Designing a minibinder against a Marinobacter sulfotransferase

The target is a sulfotransferase family protein from Marinobacter sp.: MDPDVGWIVKGEIGVRVFPRCGSTTLLRTYSYNQNRKLWMKALQRFIVVRNPWDRLLSAWAMFWPPQDMHMERRGYPPCTSLDDLLTFMLSSPQETMDLHVRSMHSQLEGMAIKGCTLVSLCYMLANPSIEVSPRKLGMHFRKTESRPSPQCSAENYRQWRQLYDADWKMWEQARKIPGET

The starting minibinder is: QISITITADDLEDLFGMSRSEARVLLRYLGENLDISERAAFNIAIALYLASDDDEFFDALLDFRSGSSSSSSSSSLRLRYDEDDDSLSIRLDR

Computed backbone of the complex, before any changes:
Amino acid sequence: MDPDVGWIVKGEIGVRVFPRCGSTTLLRTYSYNQNRKLWMKALQRFIVVRNPWDRLLSAWAMFWPPQDMHMERRGYPPCTSLDDLLTFMLSSPQETMDLHVRSMHSQLEGMAIKGCTLVSLCYMLANPSIEVSPRKLGMHFRKTESRPSPQCSAENYRQWRQLYDADWKMWEQARKIPGET
Amino acid sequence: QISITITADDLEDLFGMSRSEARVLLRYLGENLDISERAAFNIAIALYLASDDDEFFDALLDFRSGSSSSSSSSSLRLRYDEDDDSLSIRLDR
């Protein structure tokens, strides 16, 4: 794992992104250097956060049935329902969890968020602070198909929400555009 | 006159947004023209870079360079269409 991945720096602006928070497009649309040490010295430091439930559902849609992608290769038991995944996550240490479902807060690795500005993806896109560099992106974004919302038990959701309370606090603190929940 | 449309599907594909997130952003941009022009343009640029449409991309950059000198131009219009979950950007040259 490259320790600089997700620490975007352009001039005096740092943008921290996480898996399933729009990171692929943000990495491609900002002309950028990825460097954690330079990020820490940036005059303006932004952390892009997402509603933690929406982030989990995005990871679920990408990596678990009917998508037969990666989690079995990473030692996760096959999950046929969101409840199976939540049960597994509730019994797993954060530091062993795949980055796509690992808490955003834990990926800050103890860095204090004071002095940083937390923003939603929508807020960031509506208030660009970094000039979009005209460069050719790869033309092969993954096409997304609409999916029904998966079901889960209220008790698993409640325990998961408590486990990810730090992420929810970051989301509550984040600057958002009107209408975001 | 150049006309481009950004749909909720485009935002879902480009940024991994949920439908709800995409609708909120497109509505916000359509309702806040004076603040939202640069944001909508940057999203349109990102969309057309992803489509590999170099000719349309170059036309957008040329138009933005030529139009950035005056706010009195009525050349840019944003319209959110709730029925289609889309934002239309009309550039009048």

All structures and binding effects here are model predictions, not experimental findings.

Would L14F, L25E, D54L and L61F together disrupt binding to the target? Yes, predicted binding is badly disrupted, with no reliable pose. In the starting design, the binder's Leu25 nestles against the target's Cys122, Leu125 and Ile177, a greasy patch that probably suits glutamate poorly. The variant also removes binder Asp54's salt bridge to target Lys136 and enlarges two contacting leucines, so the blame cannot be pinned on one swap.

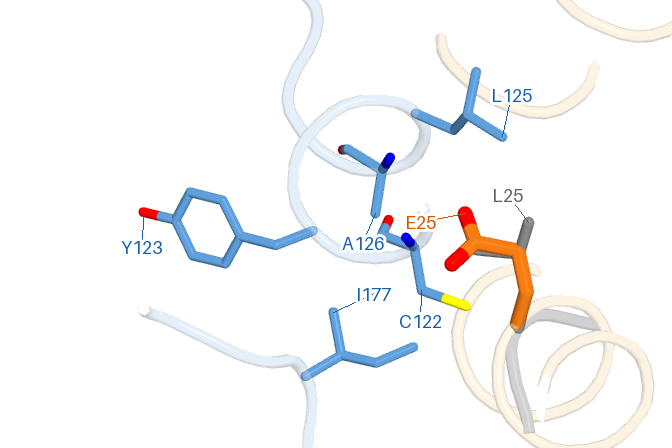
L25E overlaid on the earlier pose near target Cys122, Leu125 and Ile177, with the old side chain gray, the new one orange and target residues blue. Throughout, dashed lines are the polar contacts of just the one model drawn; a bond that most other predictions lack is treated as absent in the text.

What verdict would you give M17E, L25I, R38K and D52E? Strongly unfavourable; predicted binding drops and no convincing complex forms. Three swaps look conservative, though isoleucine branches closer to the backbone than leucine and may fit differently. M17E is the boldest, putting a charge where the binder's Met17 rests on the target's hydrophobic Leu121. That makes it a plausible suspect, but an unproven one.

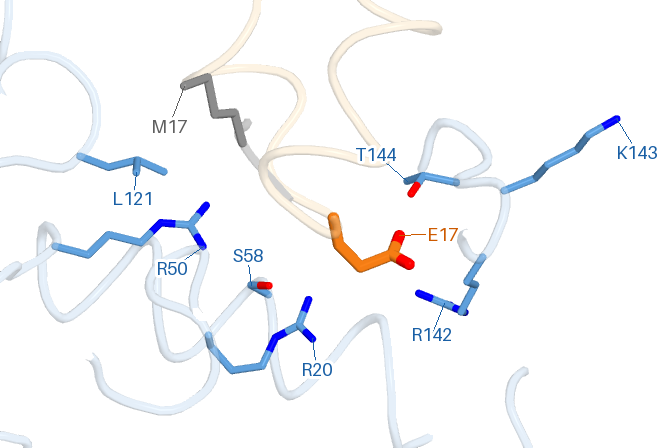
M17E overlaid on the earlier pose, with target Arg20, Arg50 and Leu121.

Is the variant with E21Q, Y28I and A46N going to bind worse? Yes, far worse in the prediction, which settles on no dependable pose. The binder gives up Glu21's salt bridge to target Arg50 and the Tyr28 ring that lies across target Ala126, Ile177 and Pro178. Its Ala46 only grazed the target. Isoleucine may cover less surface than the ring, but these effects cannot be separated.

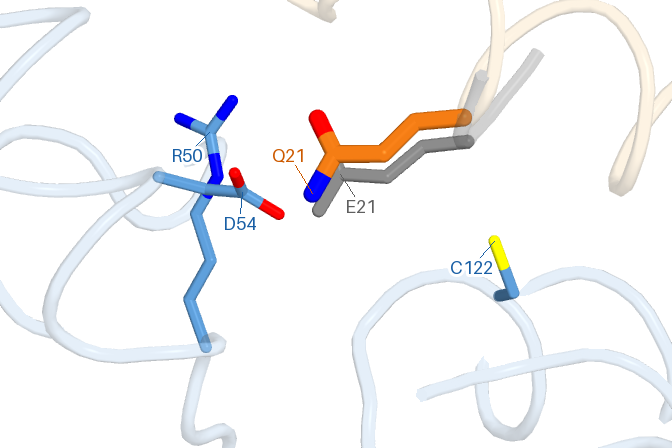
E21Q overlaid on the earlier pose, with target Arg50, Asp54 and Cys122.

Would L25R, Y28N and L49Q disrupt binding? Yes, severely, according to the model, which again cannot place the binder with confidence. Leu25 and Tyr28, neighbours on the binder's second helix, both contact target Ile177, while binder Leu49 lies along target Arg135, Lys136 and Leu137. Making all three polar probably removes too much of the hydrophobic contact that rewards shedding water.

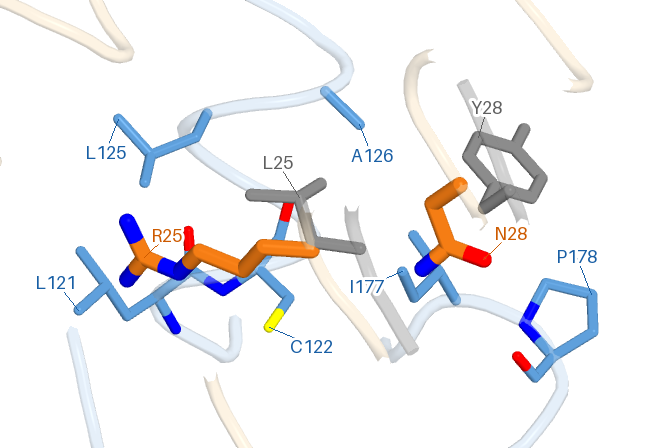
L25R and Y28N overlaid on the earlier pose, with target Leu125, Ala126, Ile177 and Pro178.

What verdict would you give L14P, L29I, R38P and A50L? Unfavourable; predicted binding goes down. The binder's Pro14 keeps the backbone hydrogen bond to target Thr25 and the contact with Phe141, but loses leucine's packing against Thr25. Binder positions 29, 38 and 50 let go of target Ala126, Pro128 and Phe141, respectively. New contacts elsewhere apparently do not compensate, and the prolines may also strain their helices.

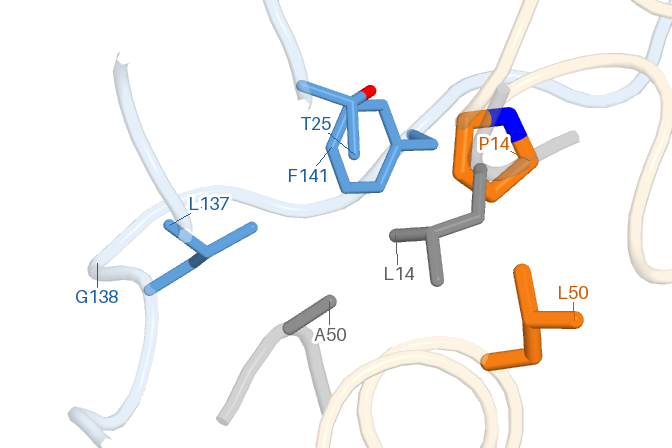
L14P and A50L, with target Thr25, Leu137 and Phe141.

Is the variant with F15Y, V24L and F41L going to bind worse? No, it is predicted to bind better. The binder's Tyr15 keeps an aromatic ring against target Thr25 and Leu125. Its Leu24, longer than valine, holds target Ile177 and Gly179 and now reaches Glu180, while its Leu25 adds target Ala126. Binder position 41 has no lasting target contact either way. Fuller packing along the second helix may explain the gain, though no swap is tested alone. All three carry forward, and this variant becomes the incumbent, the design to beat.

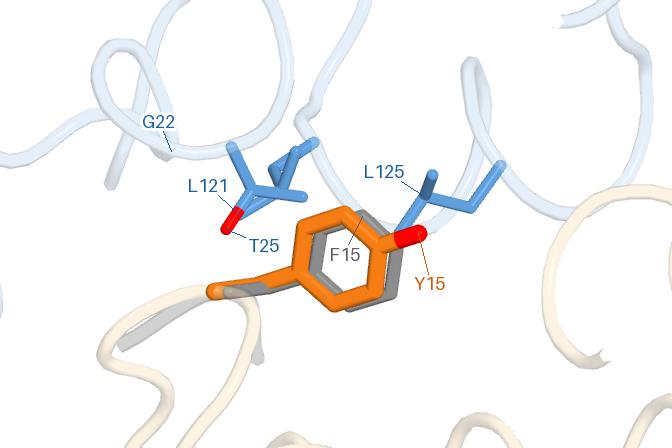
F15Y, with target Gly22, Thr25, Leu121 and Leu125.

Would L14I, E21L and D54M disrupt binding? No, predicted binding looks about the same, so the incumbent stays. The binder's Glu21 paired with target Arg50 but also sat near the target's negative Asp54 and Glu180. Leucine gives up both attraction and repulsion, and packs against target Cys122 and Glu180. Binder Met54 trades a salt bridge for packing on target Lys136, and binder Ile14 loses target Phe141. Gains and losses may cancel, and neither salt bridge appears indispensable.

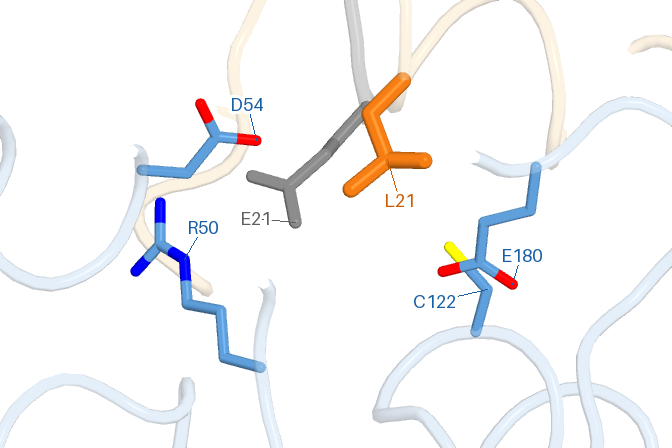
E21L, with target Arg50, Asp54, Cys122 and Glu180.

What verdict would you give E12M, Y28H, L49S and F57E? Neutral; predicted binding is roughly flat, and nothing is carried forward. The binder's His28 keeps target Ile177 but loses Ala126 and Pro178. Binder Ser49 and Glu57 merely brush target Lys136, where their predecessors packed, and position 12 was peripheral already. The contacts do not explain why these losses cost so little, although histidine does preserve a flat ring.

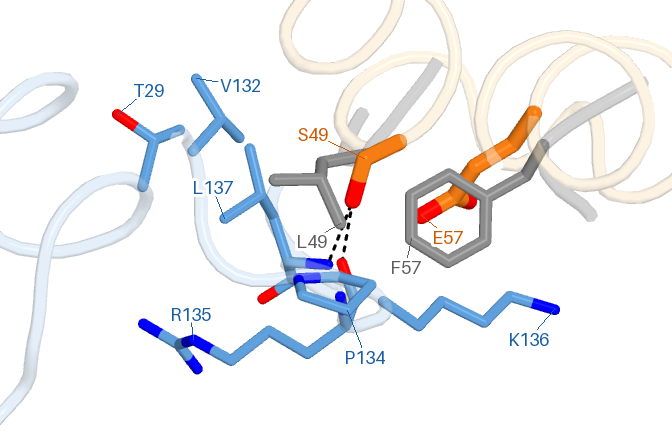
L49S and F57E, with target Thr29, Arg135, Lys136 and Leu137.

Is the variant with E12L, L24F, N42K and F57Y going to bind worse? Yes, the model has it far worse, despite some new contacts. The binder's Leu12 meets target Thr144, and its Lys42 leaves target Val132 to hydrogen bond with the backbone of Met124, Asn127 and Ile130. Binder Phe24 touches the same residues leucine did, while Tyr57 slips off target Lys136 and Leu25 loses target Ala126. The larger side chains may shift the fit in ways that extra hydrogen bonds cannot repay.

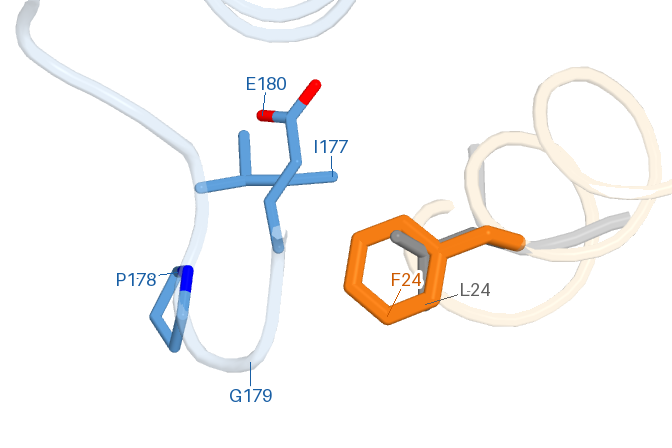
L24F, with target Ile177, Pro178, Gly179 and Glu180.

Would L24F disrupt binding when combined with A39M and N42E? Yes, the predicted loss is large again. The binder's small Ala39 sat against target Ala126, whereas methionine only skims Pro128. Binder Glu42 moves from target Val132 to Pro128, and Phe24 again finds no new partner. This variant and the previous one both carry L24F and replace Asn42, so either change could be responsible, and crowding at position 39 may add to it.

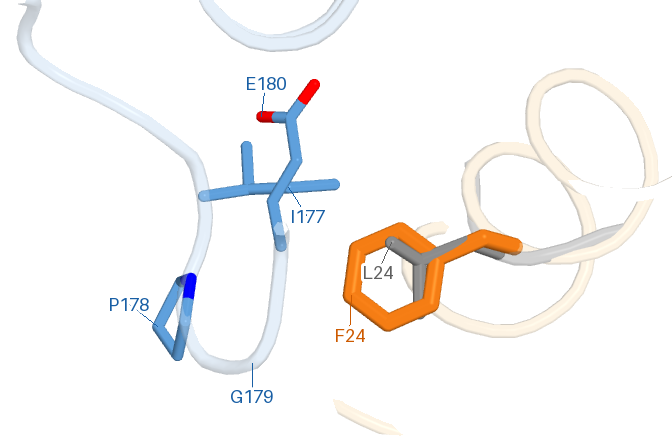
L24F in this variant, with target Ile177 through Glu180.

What verdict would you give D13P, A46D, L49S and E82D? Favourable; predicted binding goes up. The binder's Asp46 adds a hydrogen bond to target Thr29, whose hydroxyl suits a carboxylate, and reaches Thr25. Binder Ser49 gives up target Thr29 and Lys136 but lies against Leu137, forming a backbone-to-backbone hydrogen bond. Binder Pro13 loses aspartate's salt bridge and hydrogen bond yet packs on target Arg142 and Lys143, while position 82 makes no stable contact. L49S appeared earlier in a neutral variant without that backbone bond, so its value probably depends on its company. All four swaps join the new incumbent.

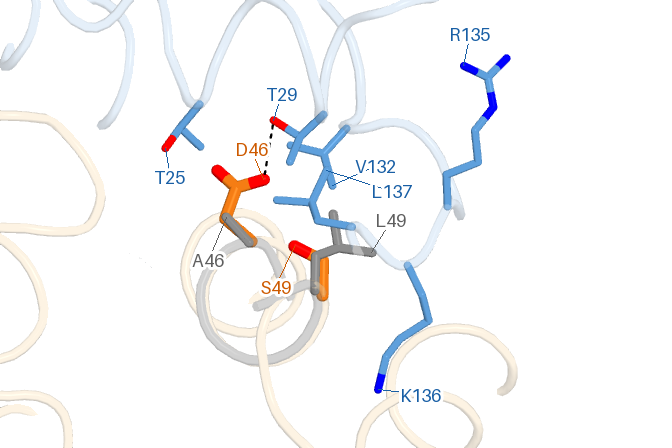
L49S and A46D, with target Thr25, Thr29, Lys136 and Leu137.

Is the variant with Y15R, Y28L, S51V and L61D going to bind worse? Yes, much worse by prediction, with no trustworthy pose. The binder loses the rings that cover target Leu125 and Ile177, and gains charges where Tyr15 met target Leu125 and Leu61 met target Pro134. Binder Ser51 bonded to target Lys136 through its backbone, which valine could in principle still do. Lost nonpolar packing seems the likelier cause.

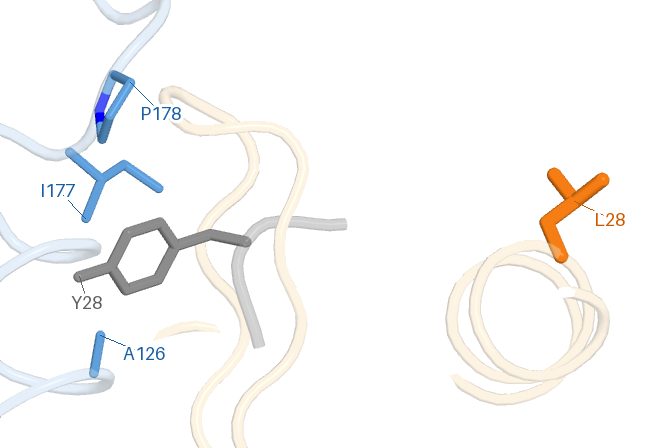
Y28L overlaid on the earlier pose, with target Ala126, Ile177 and Pro178.

Would I4V, Y15F, L24H and F57D disrupt binding? Yes, predicted binding falls sharply and the pose becomes uncertain. Binder Ile4 had no regular target contact, and Phe15 worked in the starting design. Suspicion falls more on binder His24, a polar ring replacing leucine beside target Gly179 and Glu180, and binder Asp57, which removes a ring from target Arg135 and Lys136. An earlier variant tolerated glutamate at 57, however, so losing that ring is an incomplete explanation.

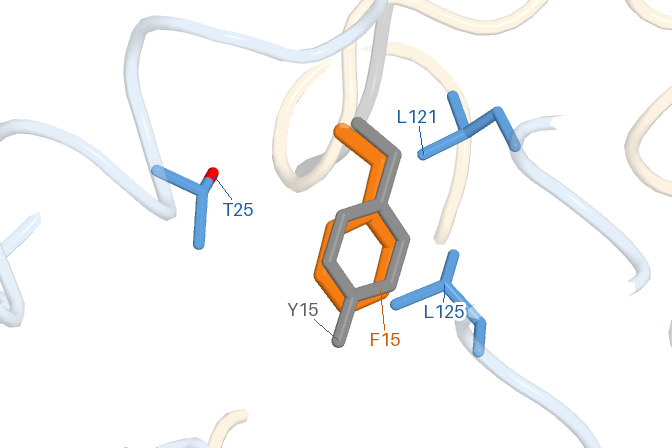
Y15F, with target Thr25, Leu121 and Leu125.

What verdict would you give N42M, Y48W and S49E? Strongly unfavourable; computed binding goes well down. The binder's Trp48 gains packing on target Lys136, but its Met42 loses target Val132 and its Glu49 loses the backbone bond to target Leu137. Binder Ser51's backbone bond to target Lys136 also disappears. The bulkier residues may hold this target loop away from the binder, even though glutamate might seem a natural partner for its positive charges.

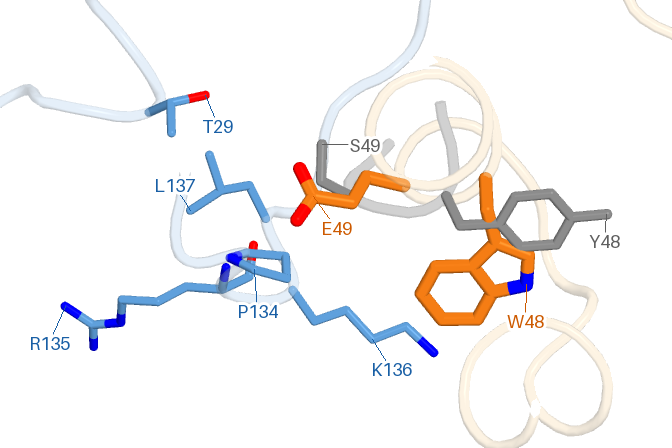
S49E and Y48W, with target Thr29, Arg135, Lys136 and Leu137.

Is the variant with R38E, L47V, F57E and L61R going to bind worse? Yes, predicted binding is worse. Binder Glu38 still touches target Pro128, and position 47 stays out of steady contact. But the binder's fourth helix loses Phe57's packing on target Arg135 and Lys136 and Leu61's on Pro134. Since F57E was tolerated in another combination, L61R or the two losses together may matter more.

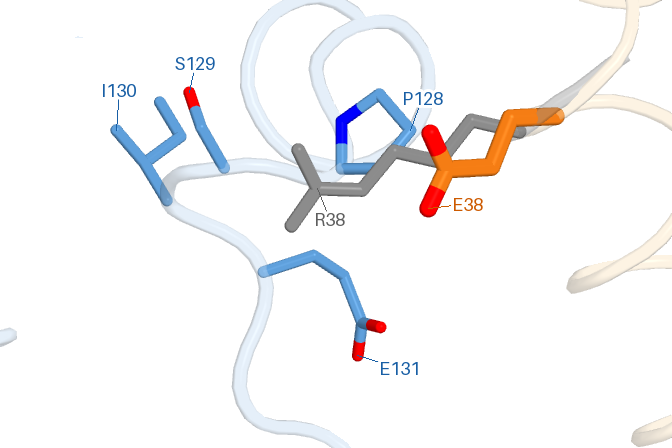
R38E, with target Pro128, Ser129, Ile130 and Glu131.

The best design overall carries D13P, F15Y, V24L, F41L, A46D, L49S and E82D. It is predicted to bind far better than the start, with a confidently modelled interface: QISITITADDLEPLYGMSRSEARLLLRYLGENLDISERAALNIAIDLYSASDDDEFFDALLDFRSGSSSSSSSSSLRLRYDDDDDSLSIRLDR

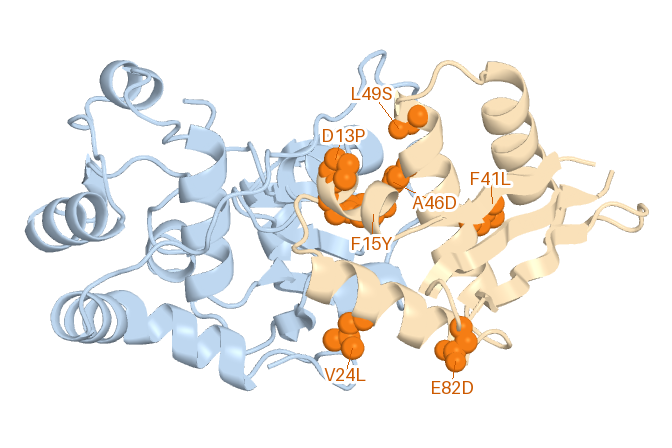
The final complex, with the target pale blue, the binder pale orange and side chains that differ from the start as orange spheres.

So what does this target want? With the caution that every swap came in a group, the predictions favor a hydrophobic face over the target's Leu121, Cys122, Leu125, Ala126 and Ile177. The binder supplies it with Tyr15, Met17, Leu25, Leu29 and a ring at 28, where tyrosine serves and histidine is tolerated. Beside that face, binder Leu14 covers target Thr25 and Phe141, and binder Leu24 reaches target Gly179 and Glu180.

On the binder's third helix, the predictions favor compact side chains: Ala39, Asn42 against target Val132, Asp46 bonding to target Thr29, and Ser49 and Ala50 where the backbones meet. Binder Leu61 suits target Pro134, while Phe57 and the salt bridges from binder Glu21 and Asp54 look more negotiable. The changes to avoid, on these predictions, are charges at binder positions 15, 17, 25 and 61, rings at 24, loss of the ring at 28, and longer side chains at 39, 42 and 50 or in place of Ser49.